A protein surface made of helices and studded with charges poses a particular chemical problem. A binder must cover its scattered nonpolar side chains while compensating the polar groups that it pulls out of water. The surface here belongs to a putative pterin-4-alpha-carbinolamine dehydratase from the Terrabacteria group, and the binder is an antibody Fv.

The target sequence is MAELLNDEEISDALTKLPTWQREGDSITRTAELASFGQAMEAVNRVAELAESVNHHPDIDIRWRNVTFRLSTHSAGGLTAKDVSLAEQIDETIDNL

The starting design is VH: EVTLKESGPALVKPTQTLTLTCTFSGFSLSTSGFGGGWIRQPPGKALEWLANISRKDKKRYNPSLKNRLTISKDTSKNQVVLTMTNMDPVDTATYYCARRIHFGFDVWGQGTMVTVSS VL: DIQMTQSPSSLSASVGDRVTITCLASEDIYLVLAWYQQKPGKAPKLLIYAADKLESGVPSRFSGSGSGTDYTLTISSLQPEDFATYYCQQSRFSLSTFGGGTKVEIK

Predicted complex (target, then binder):
Amino acid sequence: MAELLNDEEISDALTKLPTWQREGDSITRTAELASFGQAMEAVNRVAELAESVNHHPDIDIRWRNVTFRLSTHSAGGLTAKDVSLAEQIDETIDNL
Amino acid sequence: EVTLKESGPALVKPTQTLTLTCTFSGFSLSTSGFGGGWIRQPPGKALEWLANISRKDKKRYNPSLKNRLTISKDTSKNQVVLTMTNMDPVDTATYYCARRIHFGFDVWGQGTMVTVSS
Amino acid sequence: DIQMTQSPSSLSASVGDRVTITCLASEDIYLVLAWYQQKPGKAPKLLIYAADKLESGVPSRFSGSGSGTDYTLTISSLQPEDFATYYCQQSRFSLSTFGGGTKVEIK
Repeated sequence: MAELLNDEEISDALTKLPTWQREGDSITRTAELASFGQAMEAVNRVAELAESVNHHPDIDIRWRNVTFRLSTHSAGGLTAKDVSLAEQIDETIDNL
Repeated sequence: EVTLKESGPALVKPTQTLTLTCTFSGFSLSTSGFGGGWIRQPPGKALEWLANISRKDKKRYNPSLKNRLTISKDTSKNQVVLTMTNMDPVDTATYYCARRIHFGFDVWGQGTMVTVSS
Repeated sequence: DIQMTQSPSSLSASVGDRVTITCLASEDIYLVLAWYQQKPGKAPKLLIYAADKLESGVPSRFSGSGSGTDYTLTISSLQPEDFATYYCQQSRFSLSTFGGGTKVEIK
């Protein structure tokens, strides 16, 4: 389905996603929300988004810090799906 | 009922700076989950997106116009403001403000016609 | 910049017809697509978001479909109030681009 991004493509995508960083075969963002309630709101809104595009992050919740990790396991690395979902997560967080 | 209303000058001379204000009623700009934006439409032509501002003040601009545009908001007045510098007759259009959600615009103002001429 | 090519630019149809409007993106937009209806002298109205999600209060005769670069708005049975201009809009990286519009006219 989705084609793996090479290192240059990933680097270029991340210049447009300054809140995300590469960790091997994945990209991550940790968002600090104003409260635990807002952290849960972030998780729920991102879950709805993930379902609509059928692509899902790993989510780690530590009080009001939420870490989103994106990778395309079926491709064995990063694809444009990961980049696109990161874009959409960013706007979702920006409106919280 | 949520309504948006654009206000600003109907006539601007070339090279002048346009400032448009969008006032939200029935909805607070501090509401979680929503942002604001501006879109214009020249007479008889397609819609053209100008700018967005998120609840947390993250701003995005049409790349072809970004050096001429500034978007801001004043949550205490429930307003979103667009500034566009160095106006030219080709900028003549109806200017709309809109509420942003779902990566689109769910509520629009009625629009305000801005004519740029000598 | 992602370009949206909308087709046809205009069409004529009768009440009851099935109408299909297409938008082609210059690159994959991953379902980040909305459809709007605009009547003369009025602001646009959101019909569909996320490619296929119907906005609250929009009649079920409207539907959206597509993926990748190819997206479609369908009106299953055209009504008199549906004669309008329709626009698609993508929003990758929160940077929006509208299609050129499709005017739907009465035959």

The structures, like the effect of each change, are computed rather than measured. Numbering runs sequentially along each chain. Binder residues are labelled VH or VL, and unlabelled residues belong to the target. Each mutant is built on the working design, the best one so far.

The first mutant changes VH Lys56 to His and VL Tyr30 to Leu. The lysine lies against Asp94 and Leu96, the tyrosine against Ala80 and Ser84. In brief, the prediction is much worse. Histidine keeps the lysine's contacts and leucine meets Lys81 and Ser84, so the contacts do not explain the loss.

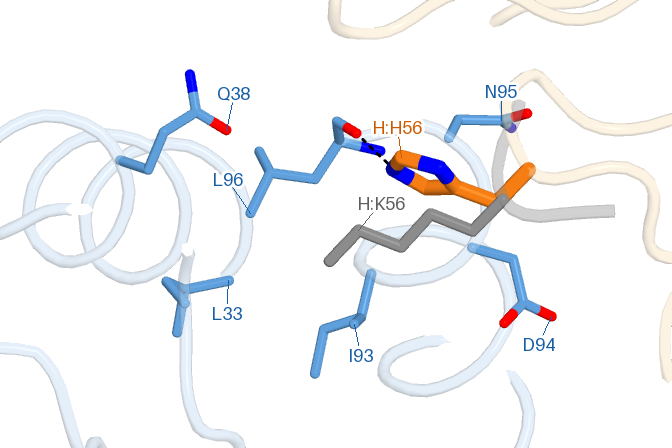
VH Lys56 (gray) to His (orange), with target residues including Asp94 and Leu96 in blue. The close-ups each come from a single predicted structure, whose polar contacts are dashed; a bond that most other predictions lack is treated as absent in the text.

Next come VH Arg55 to Glu and VL Phe93 to Tyr. The arginine hydrogen-bonds with Asn95 and Leu96, while the phenylalanine rests on Lys16, Leu17 and Glu87. The pair severely compromises predicted affinity. No reliable bound arrangement emerges, and either change could be responsible.

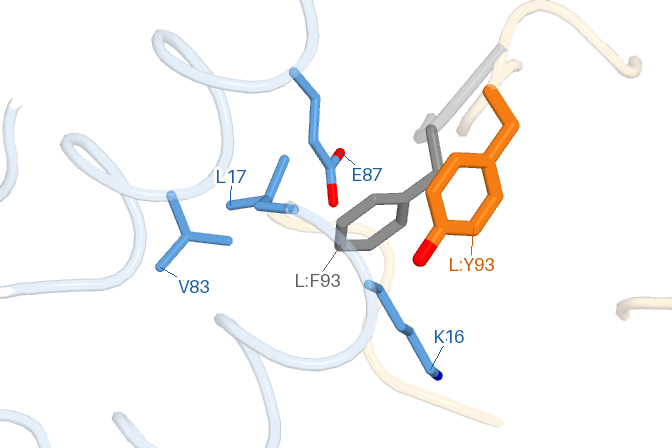
VL Phe93 to Tyr, beside Lys16, Leu17 and Glu87.

VH Arg55 to Ser alters that partner of Asn95 and Leu96 on its own. We would expect binding far weaker than the working design's. The binder's placement becomes uncertain, perhaps because serine cannot reach the end of the target chain.

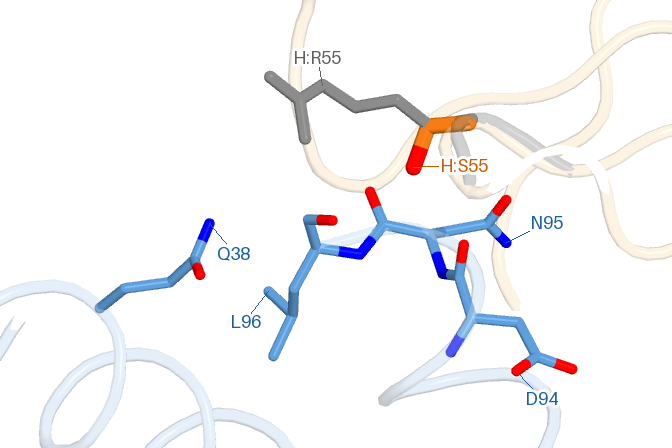
VH Arg55 to Ser, overlaid on the earlier pose near Asn95 and Leu96.

VL Ser94 to Pro replaces a residue that hydrogen-bonds to Glu91. The modelled interaction loses much of its strength. Proline finds no lasting contact, and the binder shifts, gaining salt bridges but losing backbone hydrogen bonds to Asp94 and Asn95. The missing hydroxyl and a constrained loop may both contribute.

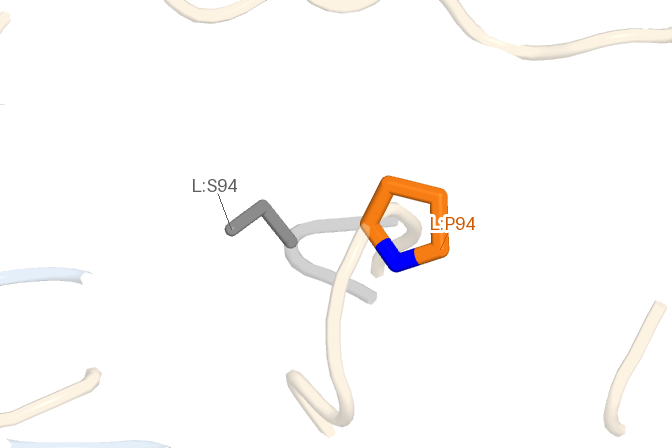
VL Ser94 to Pro, with the old binder overlaid on the new pose.

VH Arg55 to Gln puts an amide in place of the guanidinium near Asn95 and Leu96. Engineered into the working design, it greatly loosens predicted binding. The complex is again poorly defined, suggesting that polarity cannot substitute for arginine's charge and reach.

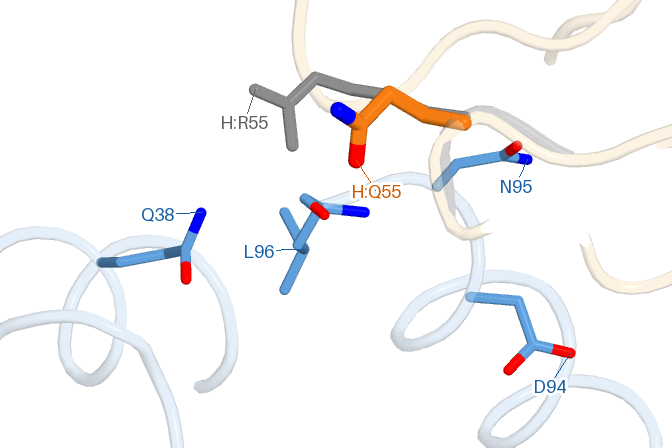
VH Arg55 to Gln, overlaid on the earlier pose near Asn95 and Leu96.

VL Leu31 to Met, at a contact with Val53, accompanies VL Phe93 to His, against Lys16, Leu17 and Glu87. This mutant loses a great deal of computed affinity. It has no dependable pose. Histidine may be too polar for Leu17, although the changes cannot be separated.

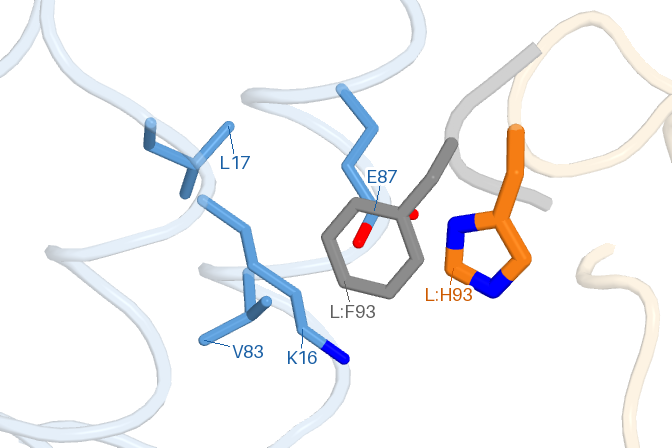
VL Phe93 to His, beside Lys16, Leu17 and Glu87.

VH Phe103 to Asn exchanges a ring that sits on Leu49, Gln88 and Glu91. In a word, the prediction is worse. Asparagine only grazes Gln88 and Glu91, so lost nonpolar packing is the likely cost.

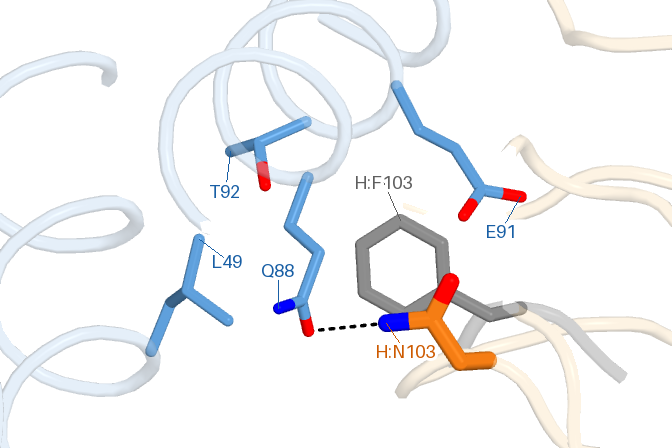
VH Phe103 to Asn, near Leu49, Gln88 and Glu91.

VH Ser32 to Lys changes a hydrogen-bond partner of Glu41. It compromises predicted affinity. Lysine forms a salt bridge with Glu41, but VH Phe103 leaves Leu49. The new ion pair may not repay the cost of accommodating a longer side chain.

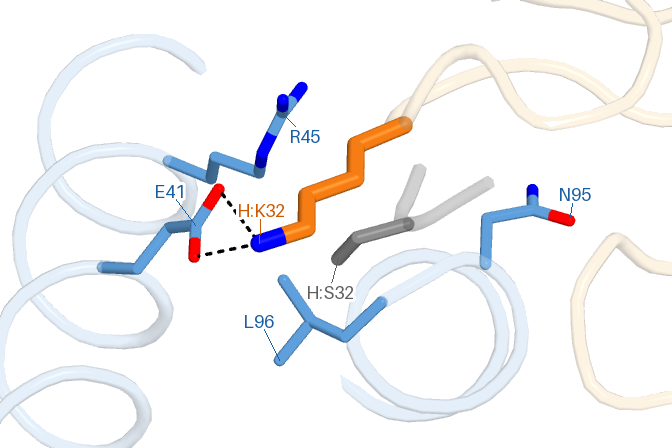
VH Ser32 to Lys, near Glu41 and Arg45.

VH Ser54 to Tyr and VH Lys58 to His both alter contacts with Asp94, whose backbone the serine hydrogen-bonds. Binding is expected to be much weaker. With no trustworthy pose to inspect, crowding by tyrosine remains a guess.

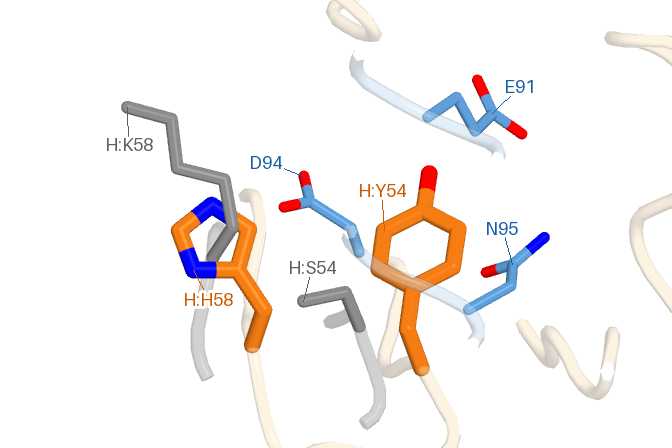
VH Ser54 to Tyr and VH Lys58 to His, near Glu91, Asp94 and Asn95.

VH Ser54 to Tyr, beside Asp94, now comes with VL Tyr30 to Trp, beside Ala80 and Ser84. The computed interaction loses considerable strength. The new tyrosine hydrogen-bonds to Glu91 instead of the Asp94 backbone, and tryptophan adds Val83 to its contacts. Suspicion falls on the change shared with the previous mutant, but neither isolates it.

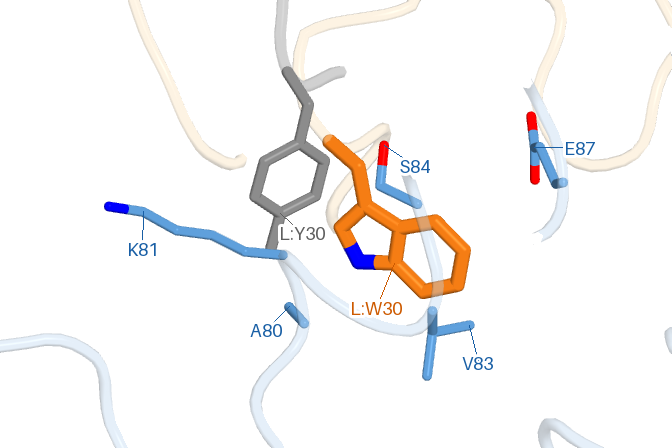
VL Tyr30 to Trp, near Ala80, Val83 and Ser84.

VL Ser94 to Met again replaces the hydroxyl bonded to Glu91. Placed in the working design, it loosens modelled binding. Methionine merely leans on Glu91, and VL Phe93 loses its backbone bond to Glu87. As with proline, polar anchoring of this loop appears to matter.

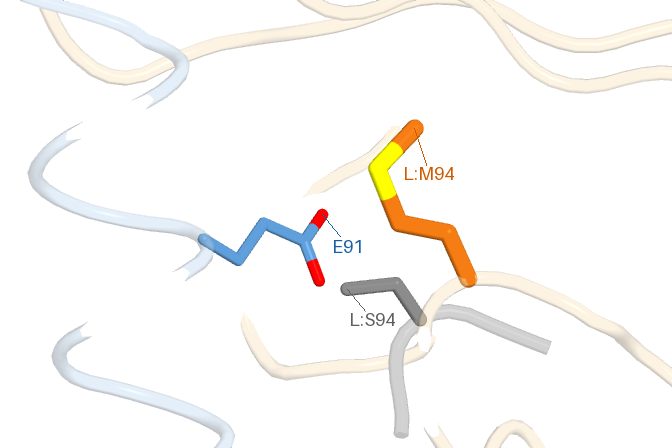
VL Ser94 to Met, beside Glu91.

VH Lys56 to Glu reverses a charge lying against Asp94 and Leu96. The mutant loses predicted affinity sharply. No convincing complex results, plausibly because nearby carboxylates, including that of Asp94, repel glutamate.

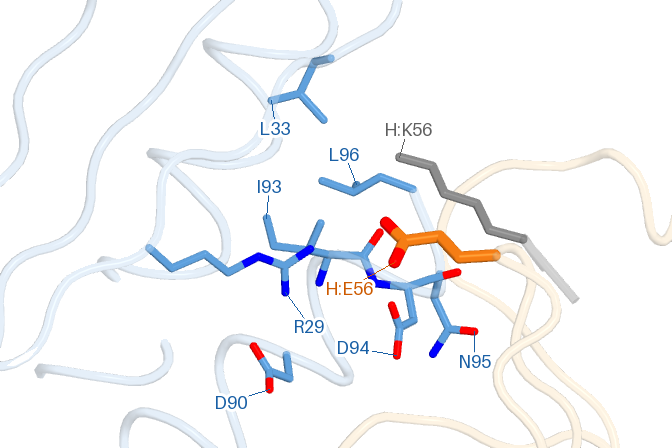
VH Lys56 to Glu, overlaid on the earlier pose near Asp90, Asp94 and Leu96.

VL Tyr30 to Val shortens the side chain over Ala80 and Ser84. In a word, the prediction is better, and this becomes the working design. Valine keeps both partners and adds Lys81. A compact residue may fit this pose more easily, though leucine also reached Lys81 in a mutant that fared poorly.

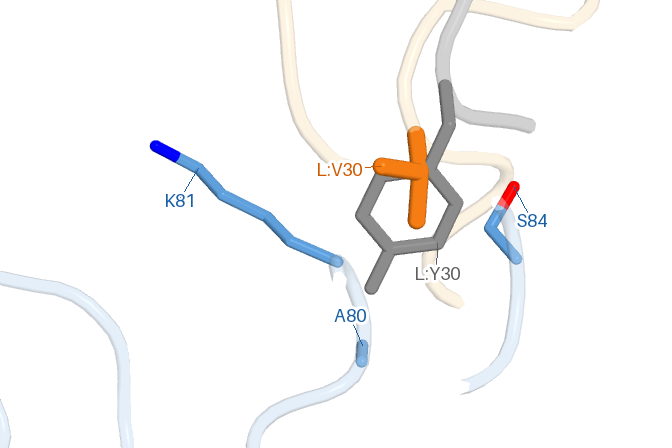
VL Tyr30 to Val, near Ala80, Lys81 and Ser84.

VH Gly33 to Glu is paired with VL Val32 to Asn. The glycine shares a backbone hydrogen bond with Asn95, and the valine only brushes Ser84 and Gln88. The pair boosts predicted affinity, and both changes are kept. Glutamate forms a salt bridge with Arg45 and asparagine hydrogen-bonds to Gln88, while the binder shifts and gives up bonds from VH Ser32 and VH Ser54. Either new polar pairing could account for the gain.

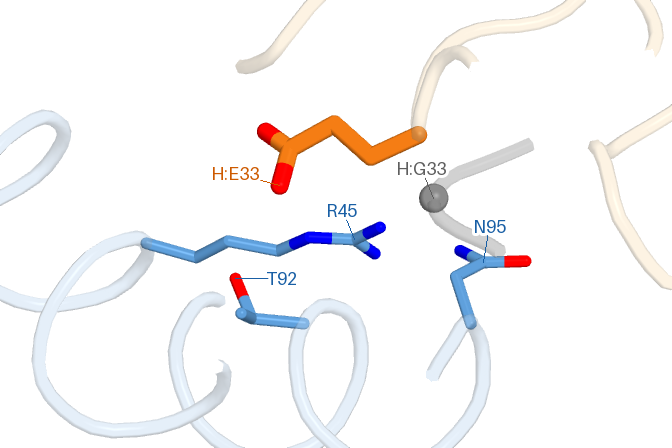
VH Gly33 to Glu, near Arg45, Thr92 and Asn95.

VL Val30 to Tyr comes with the framework change VL Tyr49 to Phe. The valine now touches Ala80, Val83 and Ser84, while VL Tyr49 hydrogen-bonds to the Ser52 backbone. We would expect stronger binding, and both changes carry forward. The restored tyrosine reaches Ala13, phenylalanine stays against Ser52, and VL Phe93 regains its backbone bond to Glu87. Since valine was preferred earlier, either the shifted pose suits a ring or the framework change supplies the benefit.

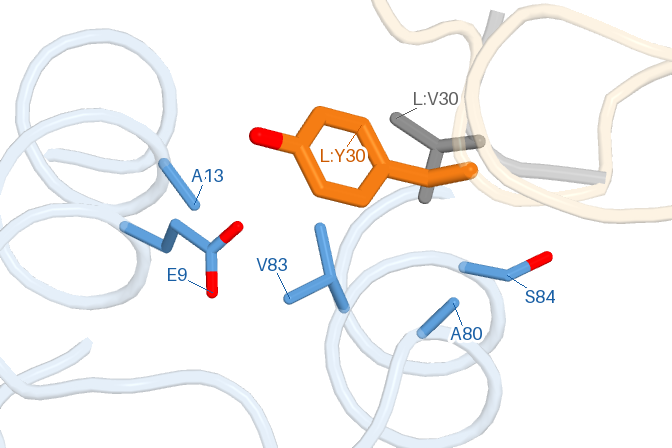
VL Val30 to Tyr, near Ala13, Ala80, Val83 and Ser84.

VH Lys56 to Trp is combined with VL Phe49 to Tyr. The lysine touches Asn95 and bonds to the Leu96 backbone, and the phenylalanine contacts Ser52. The modelled interaction weakens greatly. Tryptophan lies on Arg45 and Asn95, and tyrosine recovers its Ser52 bond, but the lysine's bond and the salt bridge from VH Arg100 to Glu91 disappear. The bulky indole may disturb this polar network, although the tyrosine could share the blame.

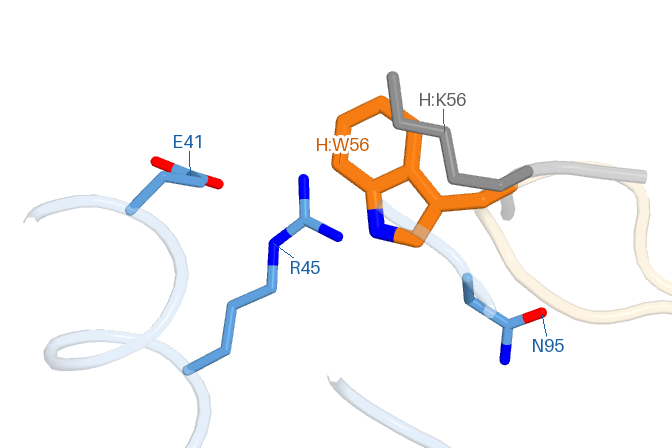
VH Lys56 to Trp near Glu41, Arg45 and Asn95, with the old binder overlaid on the new pose.

VH Glu33 to Asp shortens the partner of Arg45, while VL Asn32 to Lys replaces an amide now bonded to Glu87 and Gln88. Built into the working design, they loosen predicted binding. Aspartate keeps the salt bridge and lysine adds one to Glu87, but VH His102 loses its packing against Gln88, and VH Lys56 and VL Phe93 lose their bonds to Leu96 and Glu87. These indirect losses may outweigh the added attraction.

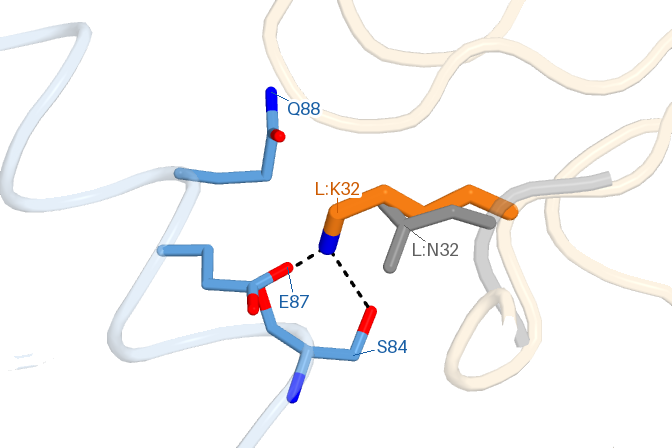
VL Asn32 to Lys, near Ser84, Glu87 and Gln88.

VL Tyr30 to Ile and VL Asn32 to Leu exchange the ring on Ala13, Ala80 and Val83 and the amide at Glu87 and Gln88. The mutant loses much of its computed affinity. Isoleucine does not reach Ala13, and leucine covers Gln88 without hydrogen bonding, which probably leaves polar groups unsatisfied.

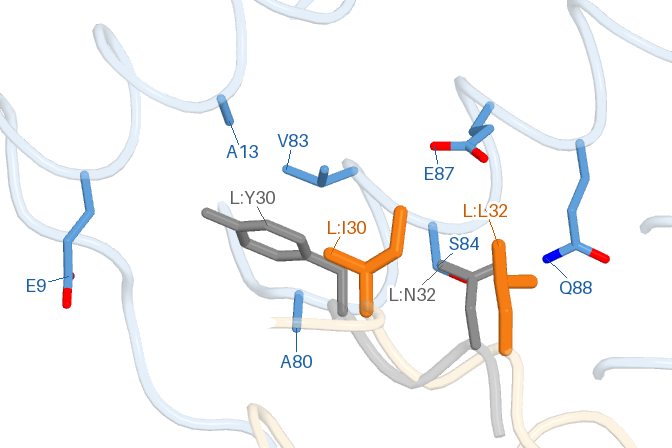
VL Tyr30 to Ile and VL Asn32 to Leu, near Ala13, Glu87 and Gln88.

The best design overall carries VH Gly33 to Glu, VL Val32 to Asn and VL Tyr49 to Phe. It is predicted to bind far better than the start, with a confidently modelled interface.

Its sequence is VH: EVTLKESGPALVKPTQTLTLTCTFSGFSLSTSEFGGGWIRQPPGKALEWLANISRKDKKRYNPSLKNRLTISKDTSKNQVVLTMTNMDPVDTATYYCARRIHFGFDVWGQGTMVTVSS VL: DIQMTQSPSSLSASVGDRVTITCLASEDIYLNLAWYQQKPGKAPKLLIFAADKLESGVPSRFSGSGSGTDYTLTISSLQPEDFATYYCQQSRFSLSTFGGGTKVEIK

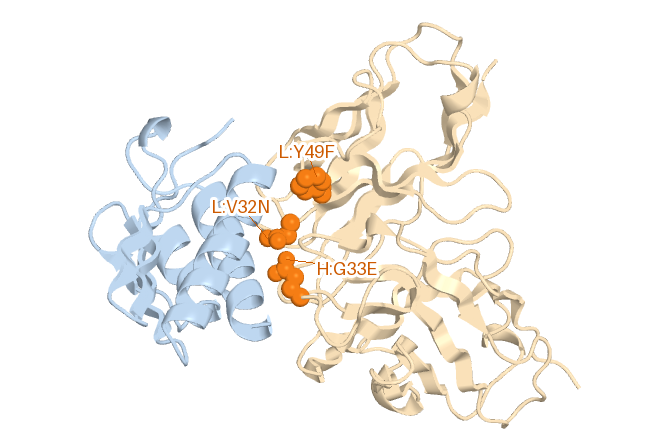
The final complex, with the target pale blue, the binder pale orange and the side chains that differ from the start as orange spheres.

Against this target, the predictions favor long, positive side chains at VH Arg55 and VH Lys56, facing Asn95 and Leu96. The arginine has the clearest support, since even neutral replacements fare very poorly. They also favor complementary partners along the helices: VH Glu33 for Arg45, VH Arg100 for Glu91, VL Arg92 for Glu87, and hydrogen bonds from VL Asn32 and VH His102 to Gln88. Aromatic rings provide the packing, with VH Phe103 on Val53 and Gln88, VL Phe93 on Lys16 and Leu17, VL Phe49 on Ser52 and, in the final pose, VL Tyr30 on Ala13, Ala80 and Val83. Several of these preferences rest only on paired changes or modelled contacts.

The predictions argue against an acid at VH 56, a small polar residue at VH 103, lysine at VH 32, and proline or methionine in place of VL Ser94. Less certainly, they discourage bulky rings at VH 54 and VH 56. An added salt bridge is not enough to recommend a change, because its predicted worth depends on what the rest of the interface gives up.